Scientist: A proline juts from a loop of our target, the alkylhydroperoxidase AhpD family core domain-containing protein from Halobellus, and a 73-residue minibinder closes around it.

The target sequence is: MARVDLLDPNESDDPDVREFAPKVTAPDGSVGKHFQAETHFPEVMMKVYEARLDLARKGDLGTELFTKLAVAVSMANECKYCTGAYAKQLSPRLGGDEATREWQLALASGDLDGDEALVIDFALDALDDPAAVTDEDFETLREACGFTDETFVELLYAVNIVSGYNRVTMATDLGYDHDYPEEWADPDSYPAGFRRSAWPS

The starting binder is: SEFEELIAKNGPEAEEMFAEFKRKAIEARKNGEKLGDMEMYELFVEVLDKTNLPDSVKDEIKEGMIDYLESFH

Predicted complex (target, then binder):
Amino acid sequence: MARVDLLDPNESDDPDVREFAPKVTAPDGSVGKHFQAETHFPEVMMKVYEARLDLARKGDLGTELFTKLAVAVSMANECKYCTGAYAKQLSPRLGGDEATREWQLALASGDLDGDEALVIDFALDALDDPAAVTDEDFETLREACGFTDETFVELLYAVNIVSGYNRVTMATDLGYDHDYPEEWADPDSYPAGFRRSAWPS
Amino acid sequence: SEFEELIAKNGPEAEEMFAEFKRKAIEARKNGEKLGDMEMYELFVEVLDKTNLPDSVKDEIKEGMIDYLESFH
């Protein structure tokens, strides 16, 4: 049971919140639990939401890689709610939940390759211990993936915003309500060797 | 939203299609169905494919729908 009341932004007394609510109301009329929890502090909720959309859509990483990074960060932080939410977003791009689970397991087993593996490895290093990231870590992405200073800042903001959502949803104990199979979002379902973040990060 | 603008610029048939999709999604939820993004996408494509819109327009709209569904999370 959530540790804060879940508020429907469509029912808010604040006209700015009511004007915003359609942006986060799915076609079936539902609003995600994390938005309902965040509606208690709507000014920040709305700004963080817009920042996340910009990170997903306006940067060099692209939407698919952003969403994969969001799954990876959420898995490393053991945020079941956010893992399921972002895996659900990834599924239409990969062709279904089973394809997403295959990718998720490849990530967790260290079996990803190519540019996305390098980018995700960097992201998880930065999540776990940002002070331990080196000049050589940066040079690897510059040379292999064509990263610029702008791309690094974009990546680090993506790690930070997803981890921020992980903290809010975990601390408020939101119940799992996604249609991505809950057992696949559960940290206990990952291979034993999967890297986990150390809190605090 | 950018998706709603994409729908609107393709005329009344596209707007009627999108309204029909939303009515079906709302009705499904009222009947106790839990539609995930894949199920909403499949419902949307079913409604869209019944239109007389050109195939190139349908393809563009289908791509936009993926981004649109992500905005609610």
């Amino acid at each position: 049971m959530a540790r804060v009341d879940l508020l429907d932004p469509n029912e808010s007394d604040d006209p700015d919140v009511r004007e915003f609510a359609p942006k986060v109301t799915a076609p079936d009329g539902s609003v995600g639990k994390h938005f309902q929890a965040e509606t208690h502090f709507p000014e920040v909720m709305m700004k963080v939401y817009e920042a996340r959309l910009d990170l997903a859509r306006k940067g060099d990483l692209g939407t698919e890689l952003f969403t994969k990074l969001a799954v990876a960060v959420s898995m490393a932080n053991e945020c079941k709610y956010c893992t399921g939410a972002y895996a659900k977003q990834l599924s239409p791009r990969l062709g279904g939940d089973e394809a997403t689970r295959e990718w998720q397991l490849a990530l967790a087993s260290g079996d990803l390759d190519g540019d996305e593996a390098l980018v995700i490895d960097f992201a998880l290093d930065a999540l776990d211990d940002p002070a331990a990231v080196t000049d050589e870590d940066f040079e690897t992405l510059r040379e292999a993936c064509g990263f610029t200073d702008e791309t690094f800042v974009e990546l680090l903001y993506a790690v930070n915003i997803v981890s921020g959502y992980n903290r809010v949803t975990m601390a408020t104990d939101l119940g799992y309500d996604h249609d991505y199979p809950e057992e696949w979002a559960d940290p206990d379902s990952y291979p034993a060797g999967f890297r986990r973040s150390a809190w605090p990060s | 939203s950018e998706f709603e603008e994409l729908i609107a610029k393709n005329g009344p048939e596209a707007e009627e299609m999108f309204a029909e999709f939303k009515r079906k999604a709302i009705e499904a939820r009222k009947n106790g169905e839990k539609l995930g993004d894949m199920e909403m996408y499949e419902l949307f494509v079913e409604v869209l494919d019944k239109t007389n819109l050109p195939d190139s327009v349908k393809d563009e709209i289908k791509e936009g729908m993926i981004d649109y569904l992500e905005s609610f999370h």

How do they meet?

Colleague: That proline is the target's Pro27. It and neighboring Asp28 face binder helices 2 and 3, while helix 4 touches Pro27 and reaches the target's Arg57 and Arg93. All structures and binding effects here are computed, and only experiments could confirm them.

Scientist: What does mutating isoleucine 66 to tyrosine do in binder helix 4?

Colleague: The design ranks about the same, so the parent sequence stays. Tyrosine rests against target Pro92 instead of Arg93, apparently an even trade.

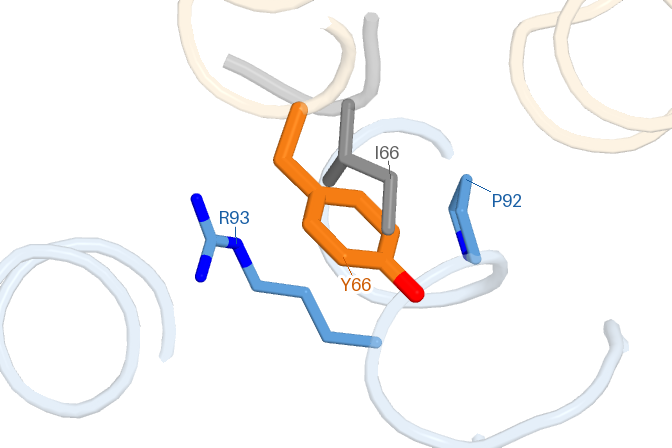
Isoleucine 66 to tyrosine near Pro92 and Arg93, with the old side chain gray, the new one orange and target residues blue. Only one of the repeated predictions is pictured each time, with dashes for its possible hydrogen bonds; a bond that most other predictions lack is treated as absent in the text.

Scientist: And glutamate 70 to methionine, in the same helix?

Colleague: Predicted affinity increases, and this becomes the parent sequence. Glutamate touches target Gln89 and forms a salt bridge with Arg93, whereas methionine lies against Thr63. Binder Ser71 also gains a hydrogen bond to target Arg57. That bond and the new nonpolar contact may outweigh the lost charge pair.

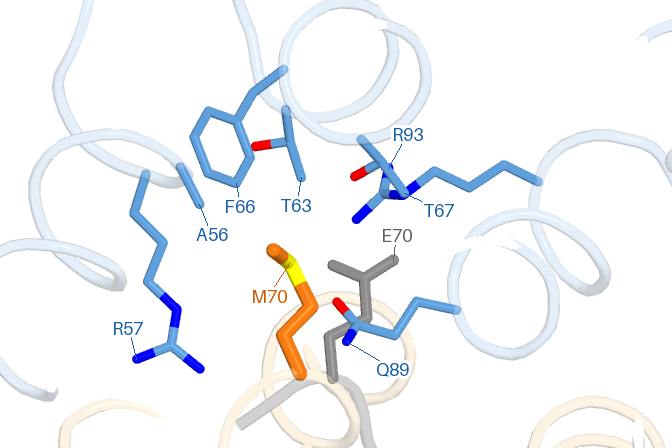
Glutamate 70 to methionine, with target Arg57, Thr63, Gln89 and Arg93.

Scientist: What about taking that methionine 70 to valine?

Colleague: It ranks worse. Valine's backbone hydrogen-bonds to target Arg52, but the Thr63 contact disappears, probably because the short, branched side chain cannot reach.

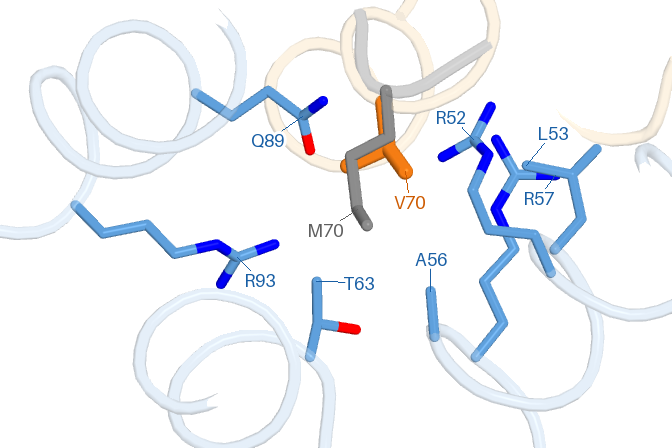
Methionine 70 to valine, with target Arg52, Ala56 and Thr63.

Scientist: In binder helix 2, how does arginine 29 to valine fare?

Colleague: It comes out far behind in the prediction. Arginine hydrogen-bonds to the backbone of target Asp28 and Gly29 and leans on Ser30. Valine only touches Asp28, and its side chain has no donor to replace those bonds.

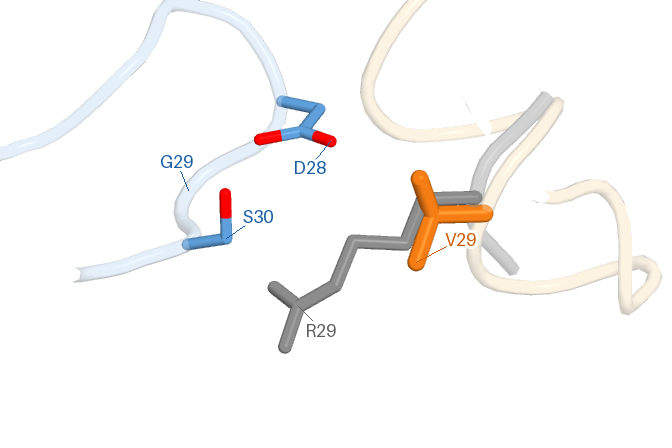
Arginine 29 to valine beside target Asp28, Gly29 and Ser30.

Scientist: Back in helix 4, aspartate 67 to leucine?

Colleague: The ranking hardly moves, and aspartate stays. Leucine keeps the backbone hydrogen bond to target Arg57 and trades a salt bridge with Arg93 for contact with Thr63. Binder Glu63 pairs with Arg93 instead, which may compensate.

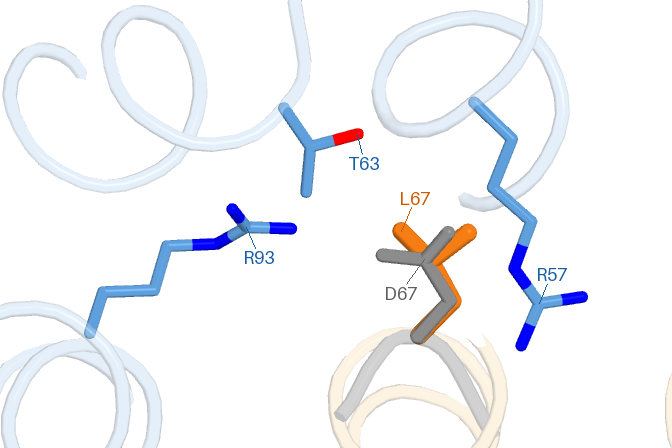
Aspartate 67 to leucine, with target Arg57, Thr63 and Arg93.

Scientist: One turn along, serine 71 to valine?

Colleague: Predicted affinity decreases sharply. The backbone still bonds to target Tyr49, but without the hydroxyl, the hydrogen bond to Arg57 goes. This spot seems to suit a small polar group.

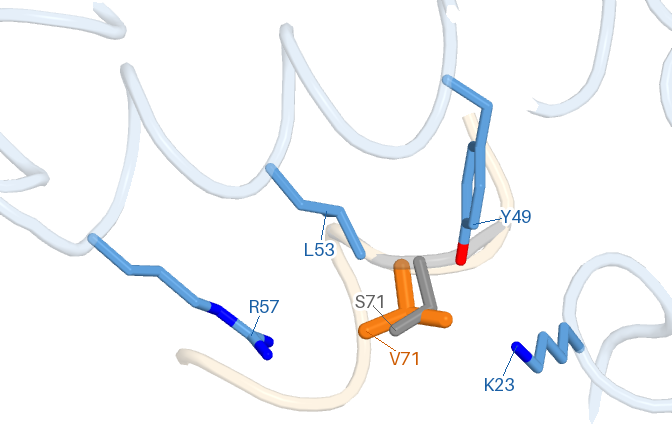
Serine 71 to valine, with target Tyr49, Leu53 and Arg57.

Scientist: What happens with glutamate 39 to aspartate, in binder helix 3?

Colleague: It comes out level, so the parent sequence is unchanged. Either side chain puts a negative charge near target Asp179, so shortening it presumably leaves any repulsion in place.

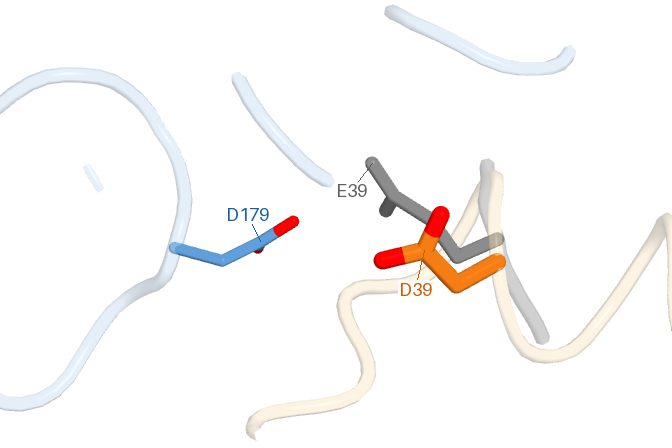
Glutamate 39 to aspartate beside target Asp179.

Scientist: Suppose a design combines arginine 29 to asparagine with phenylalanine 72 to methionine, in helix 4?

Colleague: It ranks far worse. In the parent sequence, Arg29 bonds to the target loop and Phe72 lies along target Lys23 through Pro27. The mutant cannot be placed reliably, so its contacts are unknown. Both holds may weaken, but their effects cannot be separated.

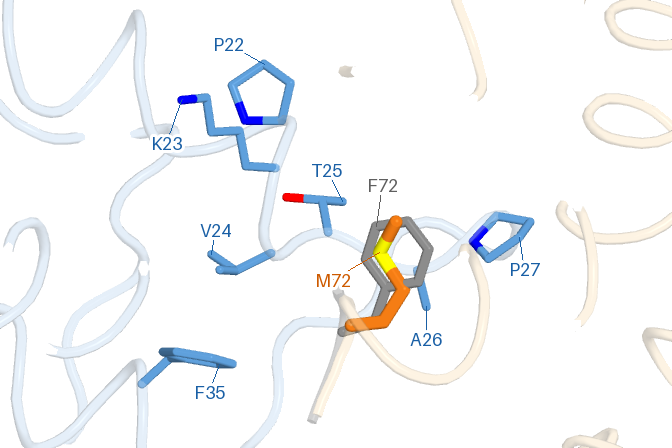
Phenylalanine 72 to methionine, with target Lys23, Val24, Ala26 and Pro27.

Scientist: How about alanine 25 to valine in helix 2, with leucine 35 to histidine in the following loop?

Colleague: That pair comes out behind in the prediction. Position 25 still meets target Pro27 and Asp28, and position 35 still only grazes Asp179. Binder Met38 loses touch with target Ser91, but the contacts offer no clear explanation.

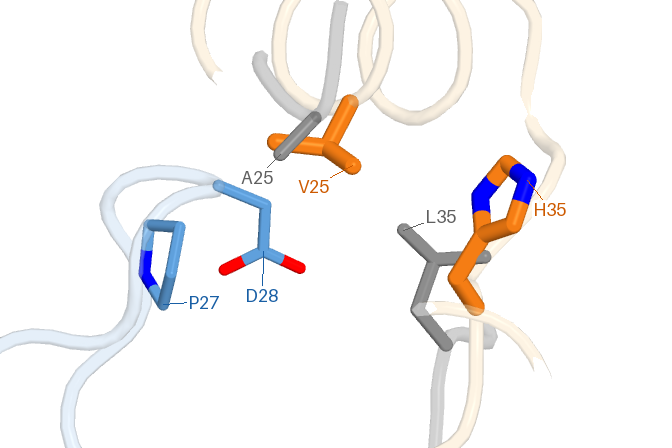
Alanine 25 to valine and leucine 35 to histidine, with target Pro27 and Asp28.

Scientist: And lysine 22 to isoleucine with arginine 29 to lysine, both in helix 2?

Colleague: There is a large decrease in predicted affinity. Position 22 touches target Pro27 either way. Lys29 keeps the charge and the Asp28 contact but loses the hydrogen bonds to the target backbone. That suggests arginine's forked guanidinium group matters beyond its charge, though Ile22 could contribute.

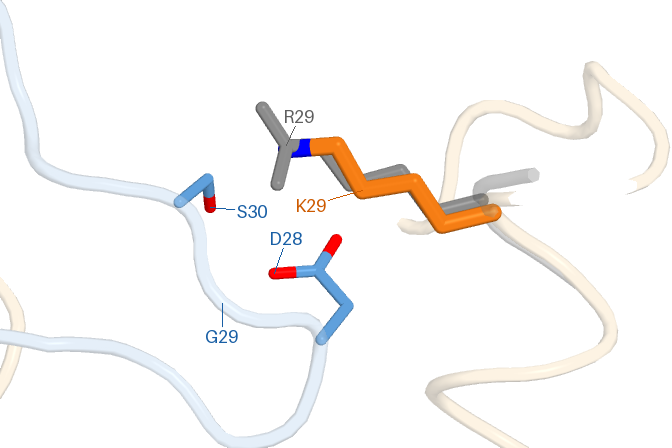
Arginine 29 to lysine beside target Asp28, Gly29 and Ser30.

Scientist: At the binder's C-terminus, histidine 73 to asparagine?

Colleague: This design comes out ahead in the prediction and becomes the parent sequence. Histidine simply rests against target Lys88 and Gln89. Asparagine hydrogen-bonds to both and to the Ala85 backbone, plausibly because its compact amide can donate and accept. Binder Asp37 also gains a salt bridge with Lys88.

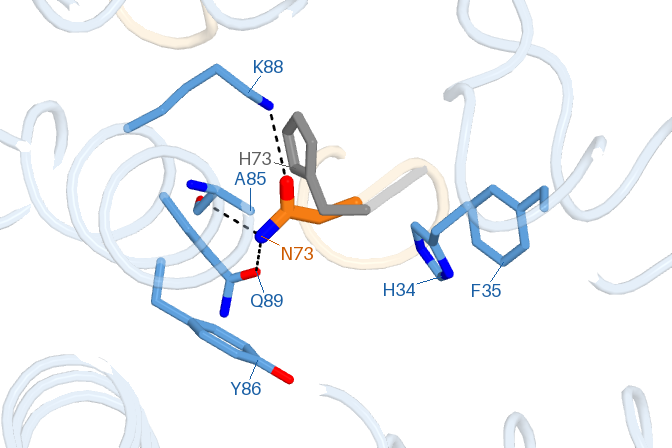
Histidine 73 to asparagine, with target His34, Ala85, Lys88 and Gln89.

Scientist: What of glycine 36 to histidine, in the binder loop, plus serine 71 to phenylalanine?

Colleague: Together they rank far worse. Histidine meets target Lys88 and Asp179, where glycine has almost no contact. Phenylalanine presses on target Leu53 and Arg57 but gives up serine's hydrogen bond. Added bulk seems a poor substitute for that bond, although either mutation could be responsible.

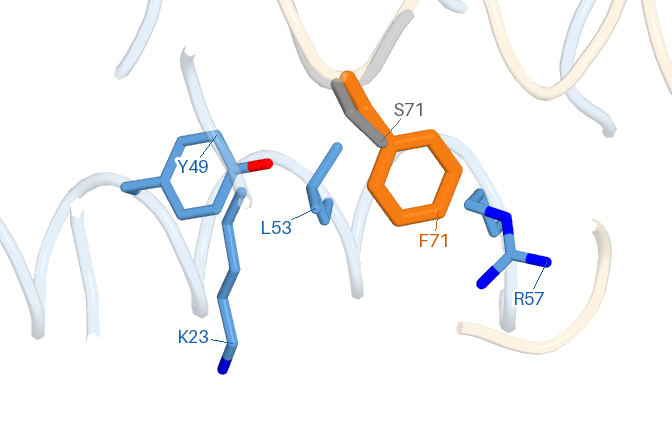
Serine 71 to phenylalanine, with target Tyr49, Leu53 and Arg57.

Scientist: Within that loop, glutamate 33 to lysine and aspartate 37 to glycine?

Colleague: The design ranks better, and both mutations join the parent sequence. Position 33 has no lasting target contact before or after. Gly37 gives up the salt bridge with target Lys88, but its backbone and that of binder Met38 now hydrogen-bond to target Asp179. Glycine's flexibility and the loop's reduced negative charge may ease that approach, though neither mutation is tested alone.

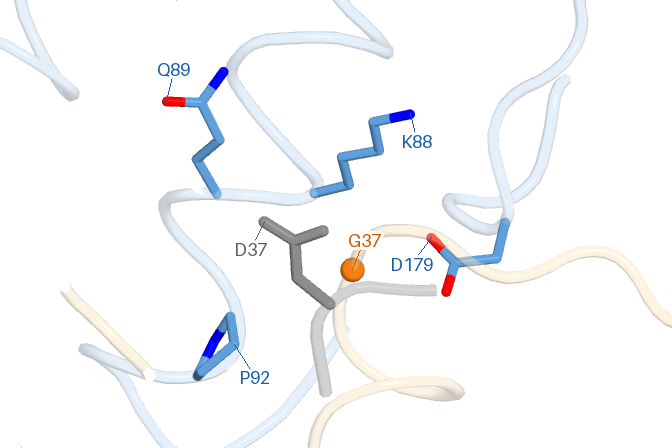
Aspartate 37 to glycine, with target Lys88, Pro92 and Asp179.

Scientist: In helix 4, methionine 70 to phenylalanine with serine 71 to isoleucine?

Colleague: Predicted affinity decreases greatly. The ring reaches target Leu53, Phe66 and Tyr86 but leaves Thr63, while isoleucine loses the hydrogen bond to Arg57. Binder Gly37 and Met38 also release target Asp179. The result fits the other Ser71 replacements, so Phe70's own effect is unclear.

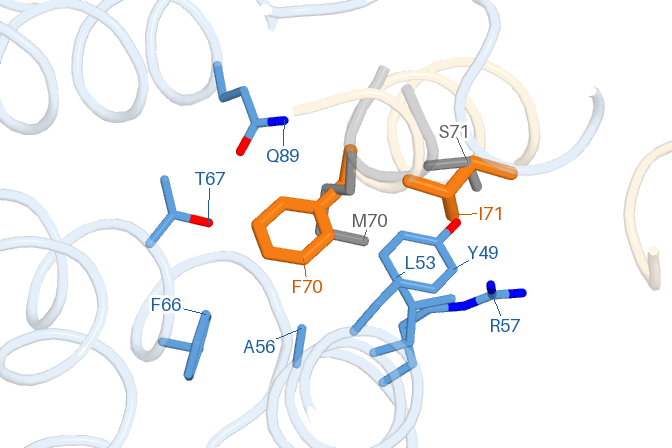
Methionine 70 to phenylalanine and serine 71 to isoleucine, with target Tyr49, Leu53, Arg57 and Phe66.

Scientist: And asparagine 73 to phenylalanine?

Colleague: It falls far behind in the prediction. The ring still touches target Lys88 and Gln89, but the hydrogen bonds to Lys88 and His34 vanish, suggesting that packing alone is insufficient here.

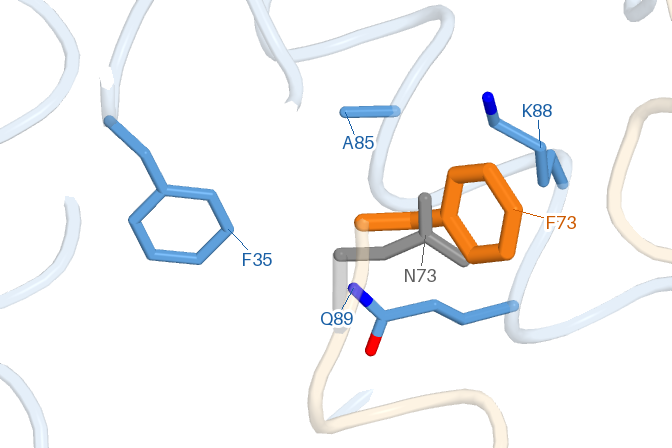
Asparagine 73 to phenylalanine, with target Phe35, Lys88 and Gln89.

Scientist: Which design is best overall?

Colleague: The one carrying glutamate 33 to lysine, aspartate 37 to glycine, glutamate 70 to methionine and histidine 73 to asparagine. It ranks far better than the start, with a confidently predicted interface.

Its sequence is: SEFEELIAKNGPEAEEMFAEFKRKAIEARKNGKKLGGMEMYELFVEVLDKTNLPDSVKDEIKEGMIDYLMSFN

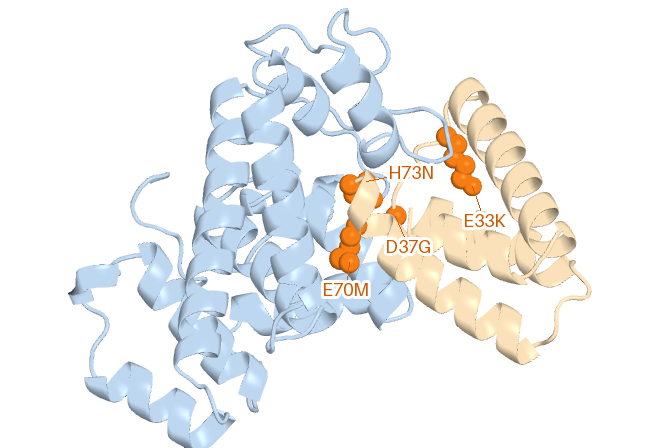
The whole final complex, with the target pale blue, the binder pale orange and side chains that differ from the start as orange spheres.

Scientist: So what does this target want from a binder?

Colleague: The predictions favor nonpolar binder side chains, including Phe21, Met40 and Phe72, around target Pro27, with arginine at binder position 29 bonding to that loop's backbone. They favor a long, flexible methionine at 70 reaching target Thr63, a small hydroxyl at 71 for target Arg57, and an amide at 73 for target Lys88. Near target Asp179, they appear to prefer a flexible, less acidic loop that offers its backbone.

They argue against valine at 70 and against replacing Arg29, Ser71 or Asn73 with side chains that give up their hydrogen bonds, even when the replacement keeps the charge or adds packing.